User: The target is the protein component of ribonuclease P from Candidatus Komeilibacteria. The site is a mostly helical surface, and the binder is a nanobody.

Target sequence: MLPRDHRLRGDQQFKKLARYGRSFFGSAVHLKMVQSGQQQTRFAFVVSTKISKRAVVRNTIRRRMREIIRKELPQLKSGFDVLLIARPKAATLEYWELQGQIVELLNKARLFSS

Starting nanobody: DVQLVESGGGLVQPGGSLRLSCAASGRSIEYTVMGWFRQAPGKEREFVVAIYAGLPIKDAVSLEGRFTISRDNAKNTVYLQINSLRPEDTAVYYCASGKGYDRLLVGKPSYYDYWGQGTLVTVSS

This is the structural model for those sequences.
Amino acid sequence: MLPRDHRLRGDQQFKKLARYGRSFFGSAVHLKMVQSGQQQTRFAFVVSTKISKRAVVRNTIRRRMREIIRKELPQLKSGFDVLLIARPKAATLEYWELQGQIVELLNKARLFSS
Amino acid sequence: DVQLVESGGGLVQPGGSLRLSCAASGRSIEYTVMGWFRQAPGKEREFVVAIYAGLPIKDAVSLEGRFTISRDNAKNTVYLQINSLRPEDTAVYYCASGKGYDRLLVGKPSYYDYWGQGTLVTVSS
């Protein structure tokens, strides 16, 4: 579970990120980001019914994405709002494949501190 | 079955450079952790650097800035560029492959399930 200070909340922040965020695409995940003016980088995770009509599948994908981000938090830059959007392929990946996609997107977005 | 073949070792003068290669077969390197270790005579195997999903994973040895890891997914190959070589860099260099990624465990040899035969780097004194 992500710490509270790292959870993106609020309709306006979501709308800004969705409309003006920079996009980075992977086969299983789409990452969007914007500089936020907040101290902590905050995350939101979207797994729509287009991915699966089964809530168990969607919740598993969402939980995996949160855990991947939680493990990397100490290595990430501060000051961003980040949205991770699952794509249909995310439902067919093993955890380590999903992890690789997310780490690659974080790297391409230059979100790692070093 | 997974095989890793290192190449590019040899005898070099201090201050020189070498590029080591690790060609993988039987497993795509794209979503695996690929690591370089080295073992000098009489010493334990030492972690040098790893790469995962295009992200270099560095430790004290690689943080000196003399070691650069890279990959070419199309060739299924990982490279280690070693610059400003010193006599203490003399060692057998090993390539290793593991599934997944754990920043705390990536420096441990037991984390990797496949290993190459090694390539010898000798830096003259």

How do they meet?

Expert: The structures and binding effects here are all model predictions, so experiments might show something different. Numbering is sequential along each chain, not by an antibody scheme.

In the binder's CDR1 loop, Tyr31 lies against target Trp96, Gly100 and Gln101. In CDR2, Tyr52, Ala53 and Leu55 gather around target Val103. From CDR3, Arg103 forms a salt bridge with target Glu72. Each design is compared with its parent, the best design so far.

User: What does Y31F/L55G do?

Expert: Predicted binding is weaker. It removes the hydroxyl of Tyr31, a residue that hydrogen-bonds to target Gln101, and the leucine side chain covering target Val103, Asn107 and Phe112. No reliable pose emerges, and either loss could be responsible.

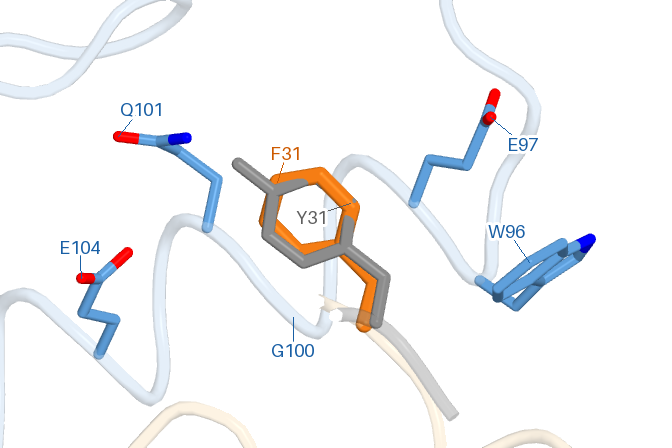
Y31F, with the old side chain in gray, the new in orange, and target residues including Trp96 and Gln101 in blue. The close-ups each come from a single predicted structure, whose polar contacts are dashed; the description keeps to bonds found in a majority of the models.

User: And G54Q, in CDR2?

Expert: It comes out behind in the prediction. The Gly54 backbone hydrogen-bonds to target Asn107. Glutamine may not fit there, though the new complex is too uncertain to show this.

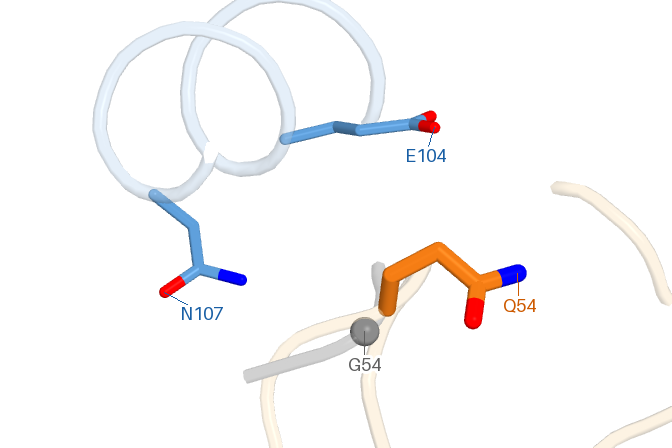
G54Q beside target Glu104 and Asn107.

User: What about G100V, in the binder's CDR3?

Expert: Predicted affinity increases, and this becomes the parent. Glycine only grazes target Trp96 and Gln99, and valine has no consistent contact here. Binder Tyr101 gains a hydrogen bond to target Glu72, while binder Tyr52 and Lys99 lose their contacts with target Trp96. Valine may help indirectly by restricting the loop's shape.

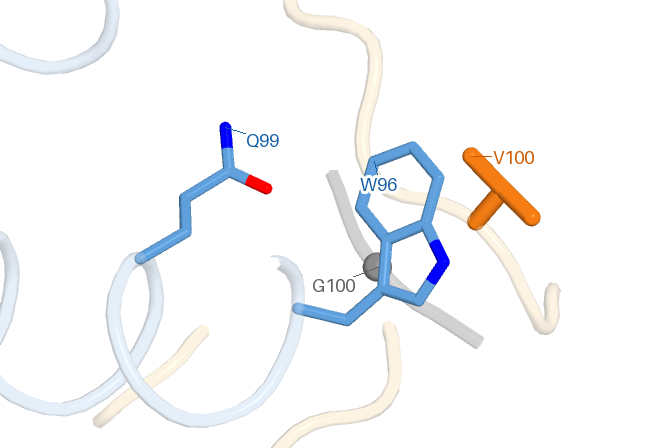
G100V near target Trp96 and Gln99.

User: How does Y101F fare next door?

Expert: It is predicted to be tolerated, with about the same binding, so the parent stays. The hydrogen bond to target Glu72 gives way to a backbone bond to target Gln99. Elsewhere, binder Thr32 and Lys99 settle against target Trp96, while framework Arg71 loses its salt bridge to target Glu104. On balance, the hydroxyl seems dispensable.

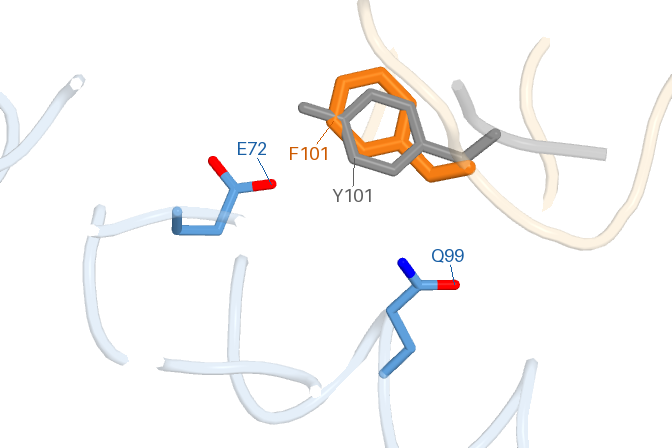
Y101F with target Glu72 and Gln99.

User: What if a CDR1 substitution joins it, in E30R/Y101F?

Expert: This comes out far ahead in the prediction, and both substitutions are carried forward. Glu30 sits near target Glu104, negative against negative. Arg30 forms a salt bridge there instead, although it also approaches the positive target Lys108. The other contacts shift as with Y101F alone. Since that design makes little difference, the charge reversal probably supplies the gain.

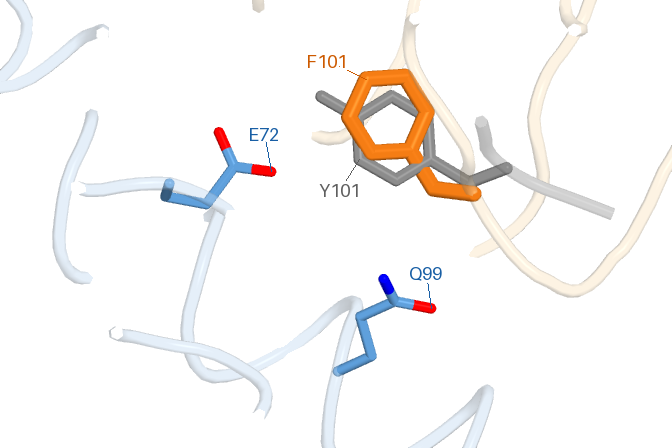
The Y101F substitution beside target Glu72 and Gln99.

User: What happens with Y52F/F101S?

Expert: Predicted affinity decreases sharply. Phe52 gives up tyrosine's hydrogen bond to the backbone of target Gly100 but rests on target Gln99, Gly100 and Val103. Ser101 keeps the backbone bond to Gln99. Binder Val100, which in this parent reaches target Tyr95, loses that contact. Removing the ring at 101 may unsettle CDR3, but this design cannot separate the two substitutions.

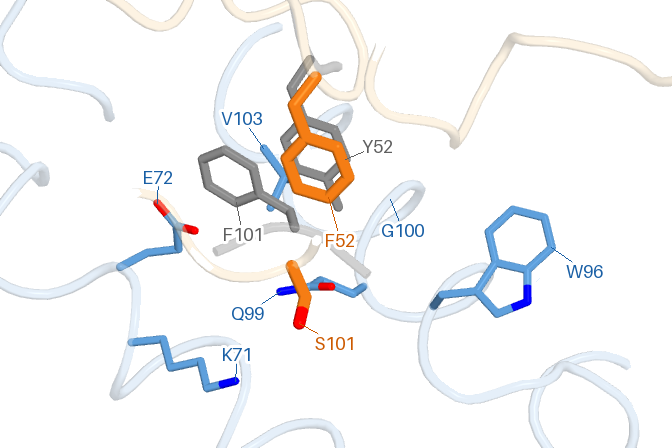
Y52F/F101S with target residues including Glu72, Gln99, Gly100 and Val103.

User: And R103S, in CDR3?

Expert: It is predicted to be severely damaging. Arg103 pairs with target Glu72 and lies against target Gln75. Short, neutral serine presumably cannot replace either interaction, although its complex cannot be modelled with confidence.

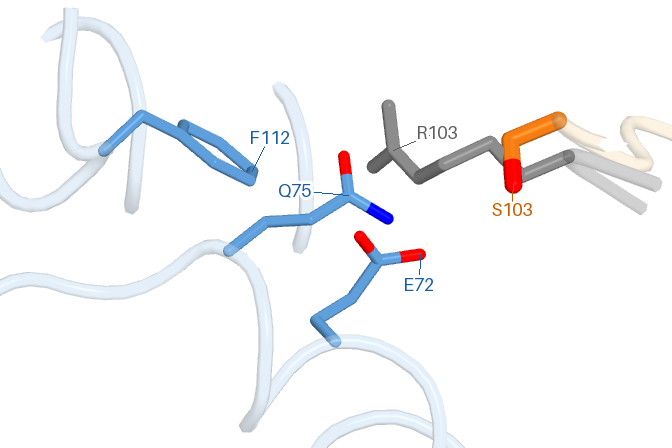
R103S with target Glu72, Gln75 and Phe112.

User: What does Y31S do?

Expert: Predicted binding is much weaker. The tyrosine ring spans target Trp96, Gly100 and Gln101, whereas serine hardly reaches Trp96, and neighbouring binder Thr32 loses its contact too. A helical glycine leaves a shallow patch that a broad ring can cover, which probably explains the preference.

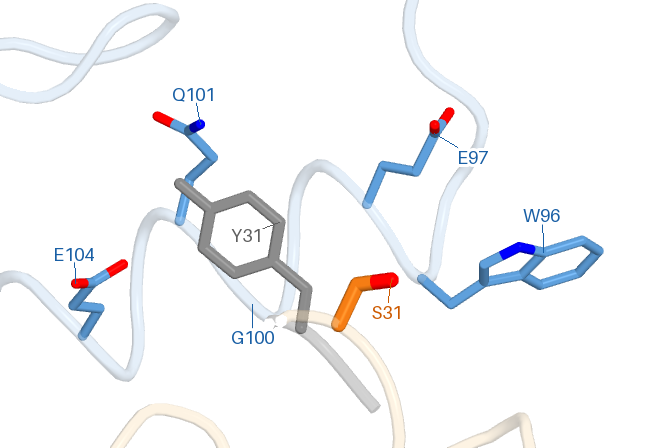
Y31S facing target Trp96, Gly100 and Gln101.

User: How about G54T?

Expert: It falls far behind in the prediction. Threonine hydrogen-bonds to target Asn107, which glycine only brushes in this parent. However, binder Ala53 and Leu55 both lose their contacts with Asn107, and Ala53 leaves target Val103. The new bond seems to cost the fit of the surrounding loop.

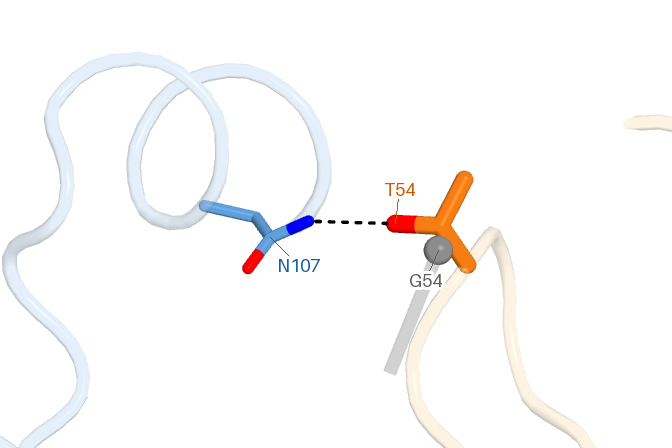
G54T next to target Asn107.

User: What comes of R27Q/K99Y, in CDR1 and CDR3?

Expert: There is a large decrease in predicted affinity. Arg27 and Lys99 both lean on target Trp96. Tyr99 still does, but Gln27 scarcely reaches it. Positive side chains can interact favorably with a tryptophan ring, so losing two may matter, though their separate effects are unknown.

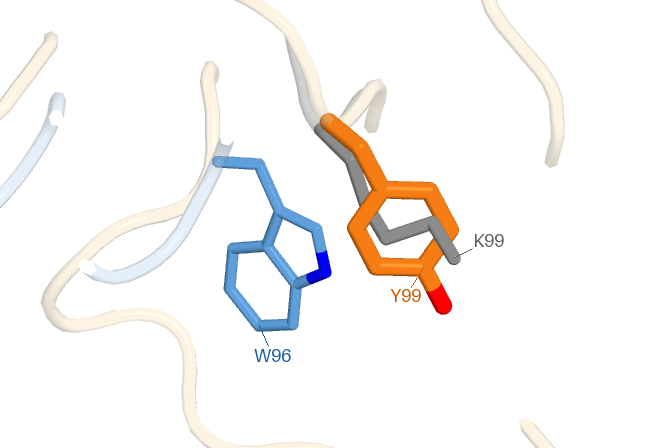
K99Y beside target Trp96.

User: And Y52F/P56T, both in CDR2?

Expert: The pair is predicted to be advantageous and becomes the parent. Phe52 loses the hydrogen bond to target Gly100 but extends its packing to target Gln99, and binder Leu55 regains target Val103. Neither proline nor threonine at 56 has a lasting target contact, so any effect there may come through loop shape. Neither substitution can take sole credit, but the result casts suspicion on serine in Y52F/F101S.

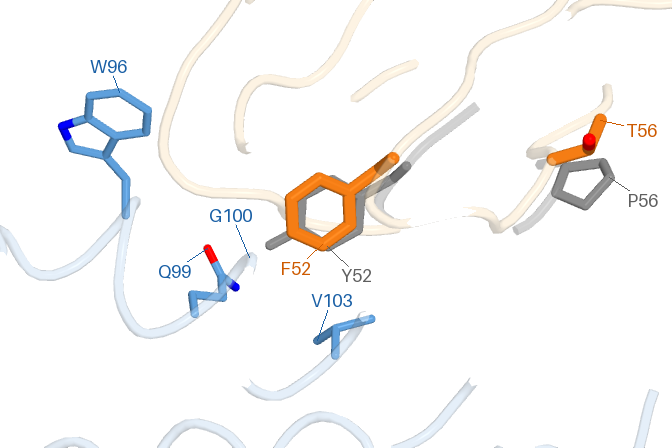
Y52F/P56T with target Trp96, Gln99, Gly100 and Val103.

User: What about T32V/K99E, in CDR1 and CDR3?

Expert: Predicted binding is weaker. Both positions touch target Trp96 before and after, so the contacts offer no clear explanation. A negative charge beside the ring, or the loss of threonine's hydroxyl, could be unfavorable.

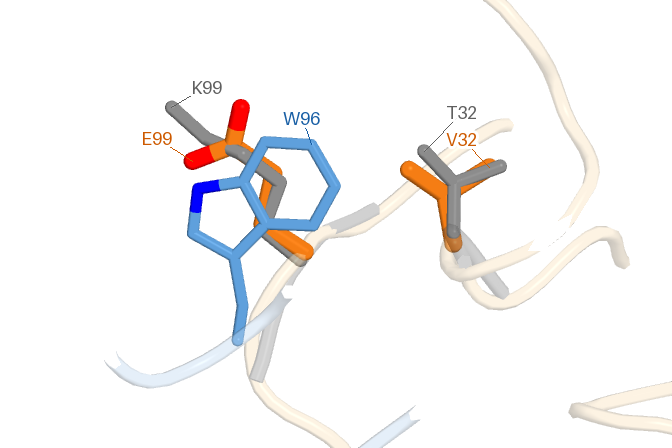
T32V/K99E around target Trp96.

User: How does F101L compare?

Expert: It comes out behind in the prediction. Leucine preserves the backbone hydrogen bond to target Gln99, but binder Leu55 slips off target Val103, and new contacts from binder Tyr31 and Arg71 to target Glu104 do not compensate. Since tyrosine and phenylalanine perform alike, their ring shape may matter more than hydrophobicity alone.

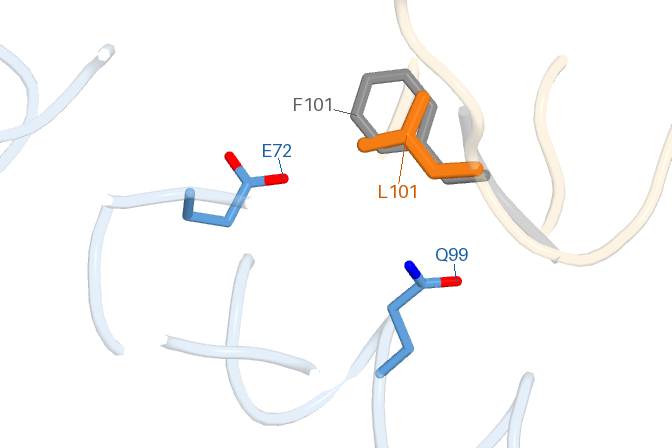
F101L near target Glu72 and Gln99.

User: What does G54V/V100L do?

Expert: Predicted affinity decreases steeply. Leu100 rests on target Tyr95 as valine does. Val54 presses against target Asn107, while binder Ala53 loses target Glu104 and binder Thr32 loses target Trp96. The glutamine and threonine results make position 54 the likelier cause, perhaps because the loop needs glycine's small size or backbone freedom, but Leu100 may contribute.

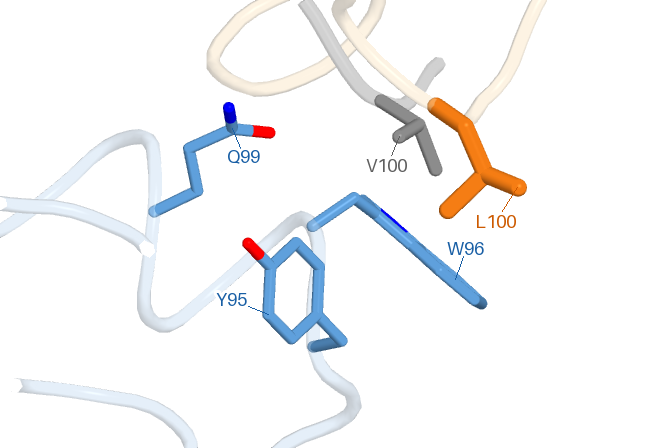
V100L with target Tyr95, Trp96 and Gln99.

User: And R30L/D102N?

Expert: That combination is predicted to be damaging. Leu30 cannot form arginine's salt bridge with target Glu104 and only skims target Trp96. In CDR3, Asp102 has a marginal contact with target Lys71 that asparagine does not maintain. The lost bridge is a plausible cause, though it is not isolated here.

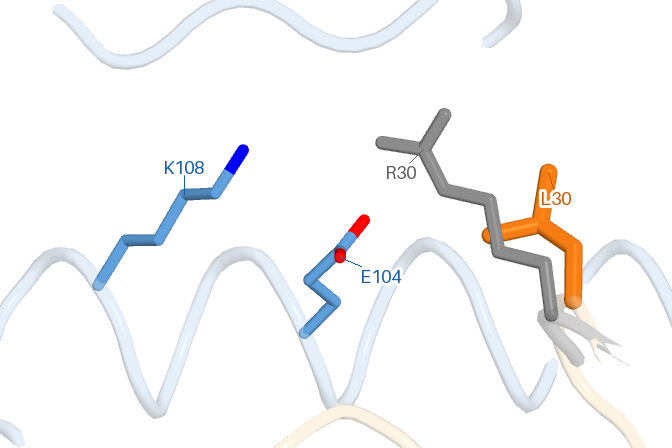
R30L with target Glu104 and Lys108.

User: What happens with F52Y/F101H?

Expert: Predicted binding is far weaker. Tyr52 stays on target Gly100 and Val103 but leaves Gln99, and binder Leu55 loses Val103. His101 retains the backbone bond to target Gln99, so that bond alone seems insufficient. Histidine's smaller, more polar ring may be a poor replacement, and the return to tyrosine may add to the cost.

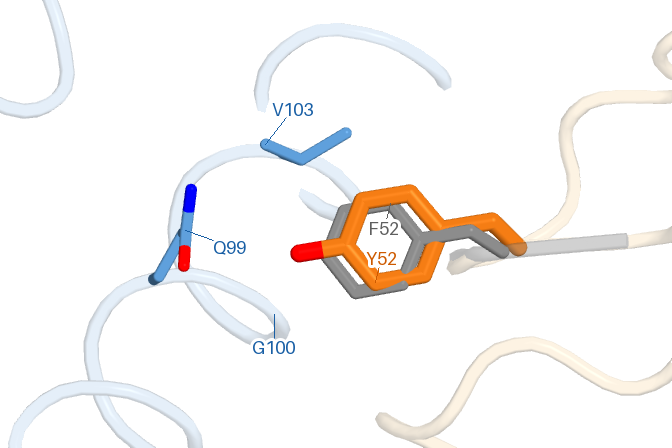
F52Y against target Gln99, Gly100 and Val103.

User: How about K99W/D102N, both in CDR3?

Expert: It lands far behind in the prediction. Trp99 lies on target Trp96 as lysine does, and Asn102 again loses the faint contact with target Lys71. These small changes do not explain so large a drop. Every design replacing Lys99 does worse, which suggests that its charge or flexibility matters, but each carries a second substitution.

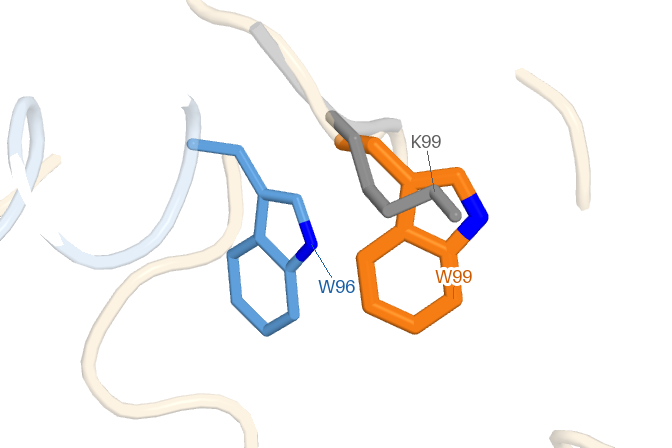
K99W next to target Trp96.

User: What about L55F/D102Y?

Expert: Predicted affinity decreases. Phe55 covers the same target residues as leucine, Val103, Asn107 and Phe112, while Tyr102, like aspartate, just brushes target Lys71. The larger side chains gain no new partners, and the contacts leave the cause unresolved.

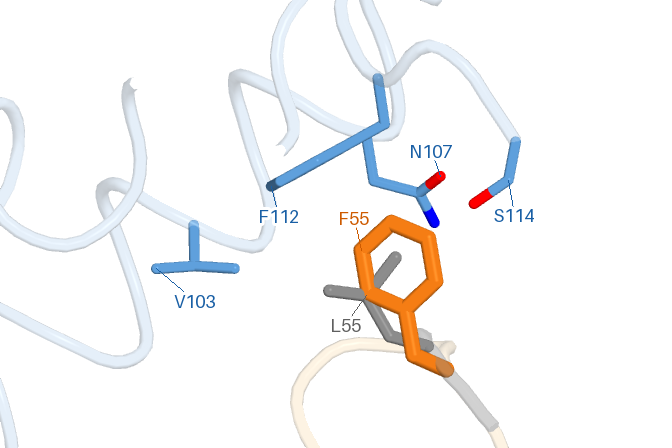
L55F with target Val103, Asn107 and Phe112.

User: And D113E, in CDR3?

Expert: Predicted binding is essentially unchanged, and the parent stays. Neither residue holds a contact with the target, and the charge is the same.

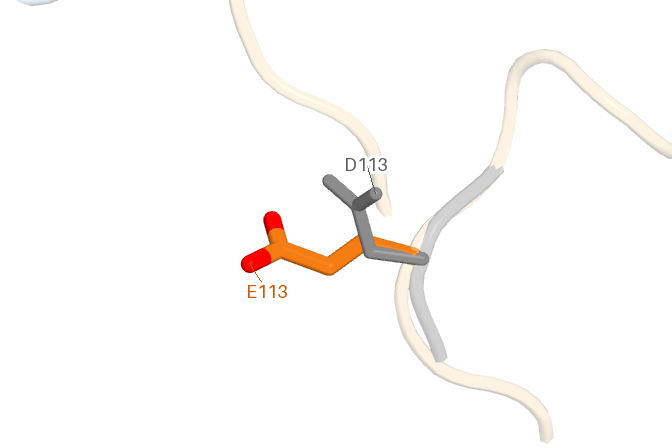
D113E, with no target residue close enough to be drawn.

User: Which design is best overall?

Expert: The one carrying E30R/Y52F/P56T/G100V/Y101F. It comes out far ahead of the start in the prediction, and its interface is modelled with confidence.

Final nanobody: DVQLVESGGGLVQPGGSLRLSCAASGRSIRYTVMGWFRQAPGKEREFVVAIFAGLTIKDAVSLEGRFTISRDNAKNTVYLQINSLRPEDTAVYYCASGKVFDRLLVGKPSYYDYWGQGTLVTVSS

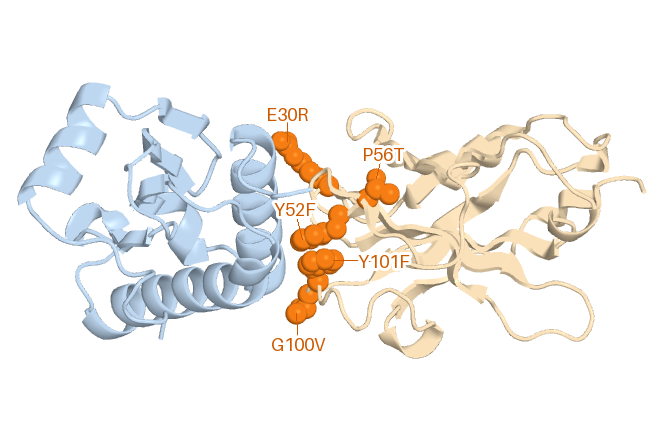
The whole final complex, with the target in pale blue, the binder in pale orange, and side chains that differ from the start as orange spheres.

User: What does this target want from a binder?

Expert: The predictions favor positive partners for two acidic target residues: binder Arg30 for Glu104 and binder Arg103 for Glu72. They also favor aromatic and nonpolar cover along the target helix, with binder Tyr31 over Trp96, Gly100 and Gln101, binder Phe52 over Gln99, Gly100 and Val103, and binder Leu55 against Val103, Asn107 and Phe112.

In the binder's loops, they prefer glycine at 54, valine over glycine at 100, and phenylalanine or tyrosine at 101. Binder Arg27, Thr32 and Lys99 around target Trp96 look worth keeping, although the evidence for them, as for Phe52, Leu55 and Thr56, comes only from paired substitutions.

The predictions argue against an acid at binder position 30, serine at 31 or 103, an added side chain at 54, and a smaller residue at 101. An extra hydrogen bond to the target is not enough to improve predicted binding when the neighbouring residues lose their fit.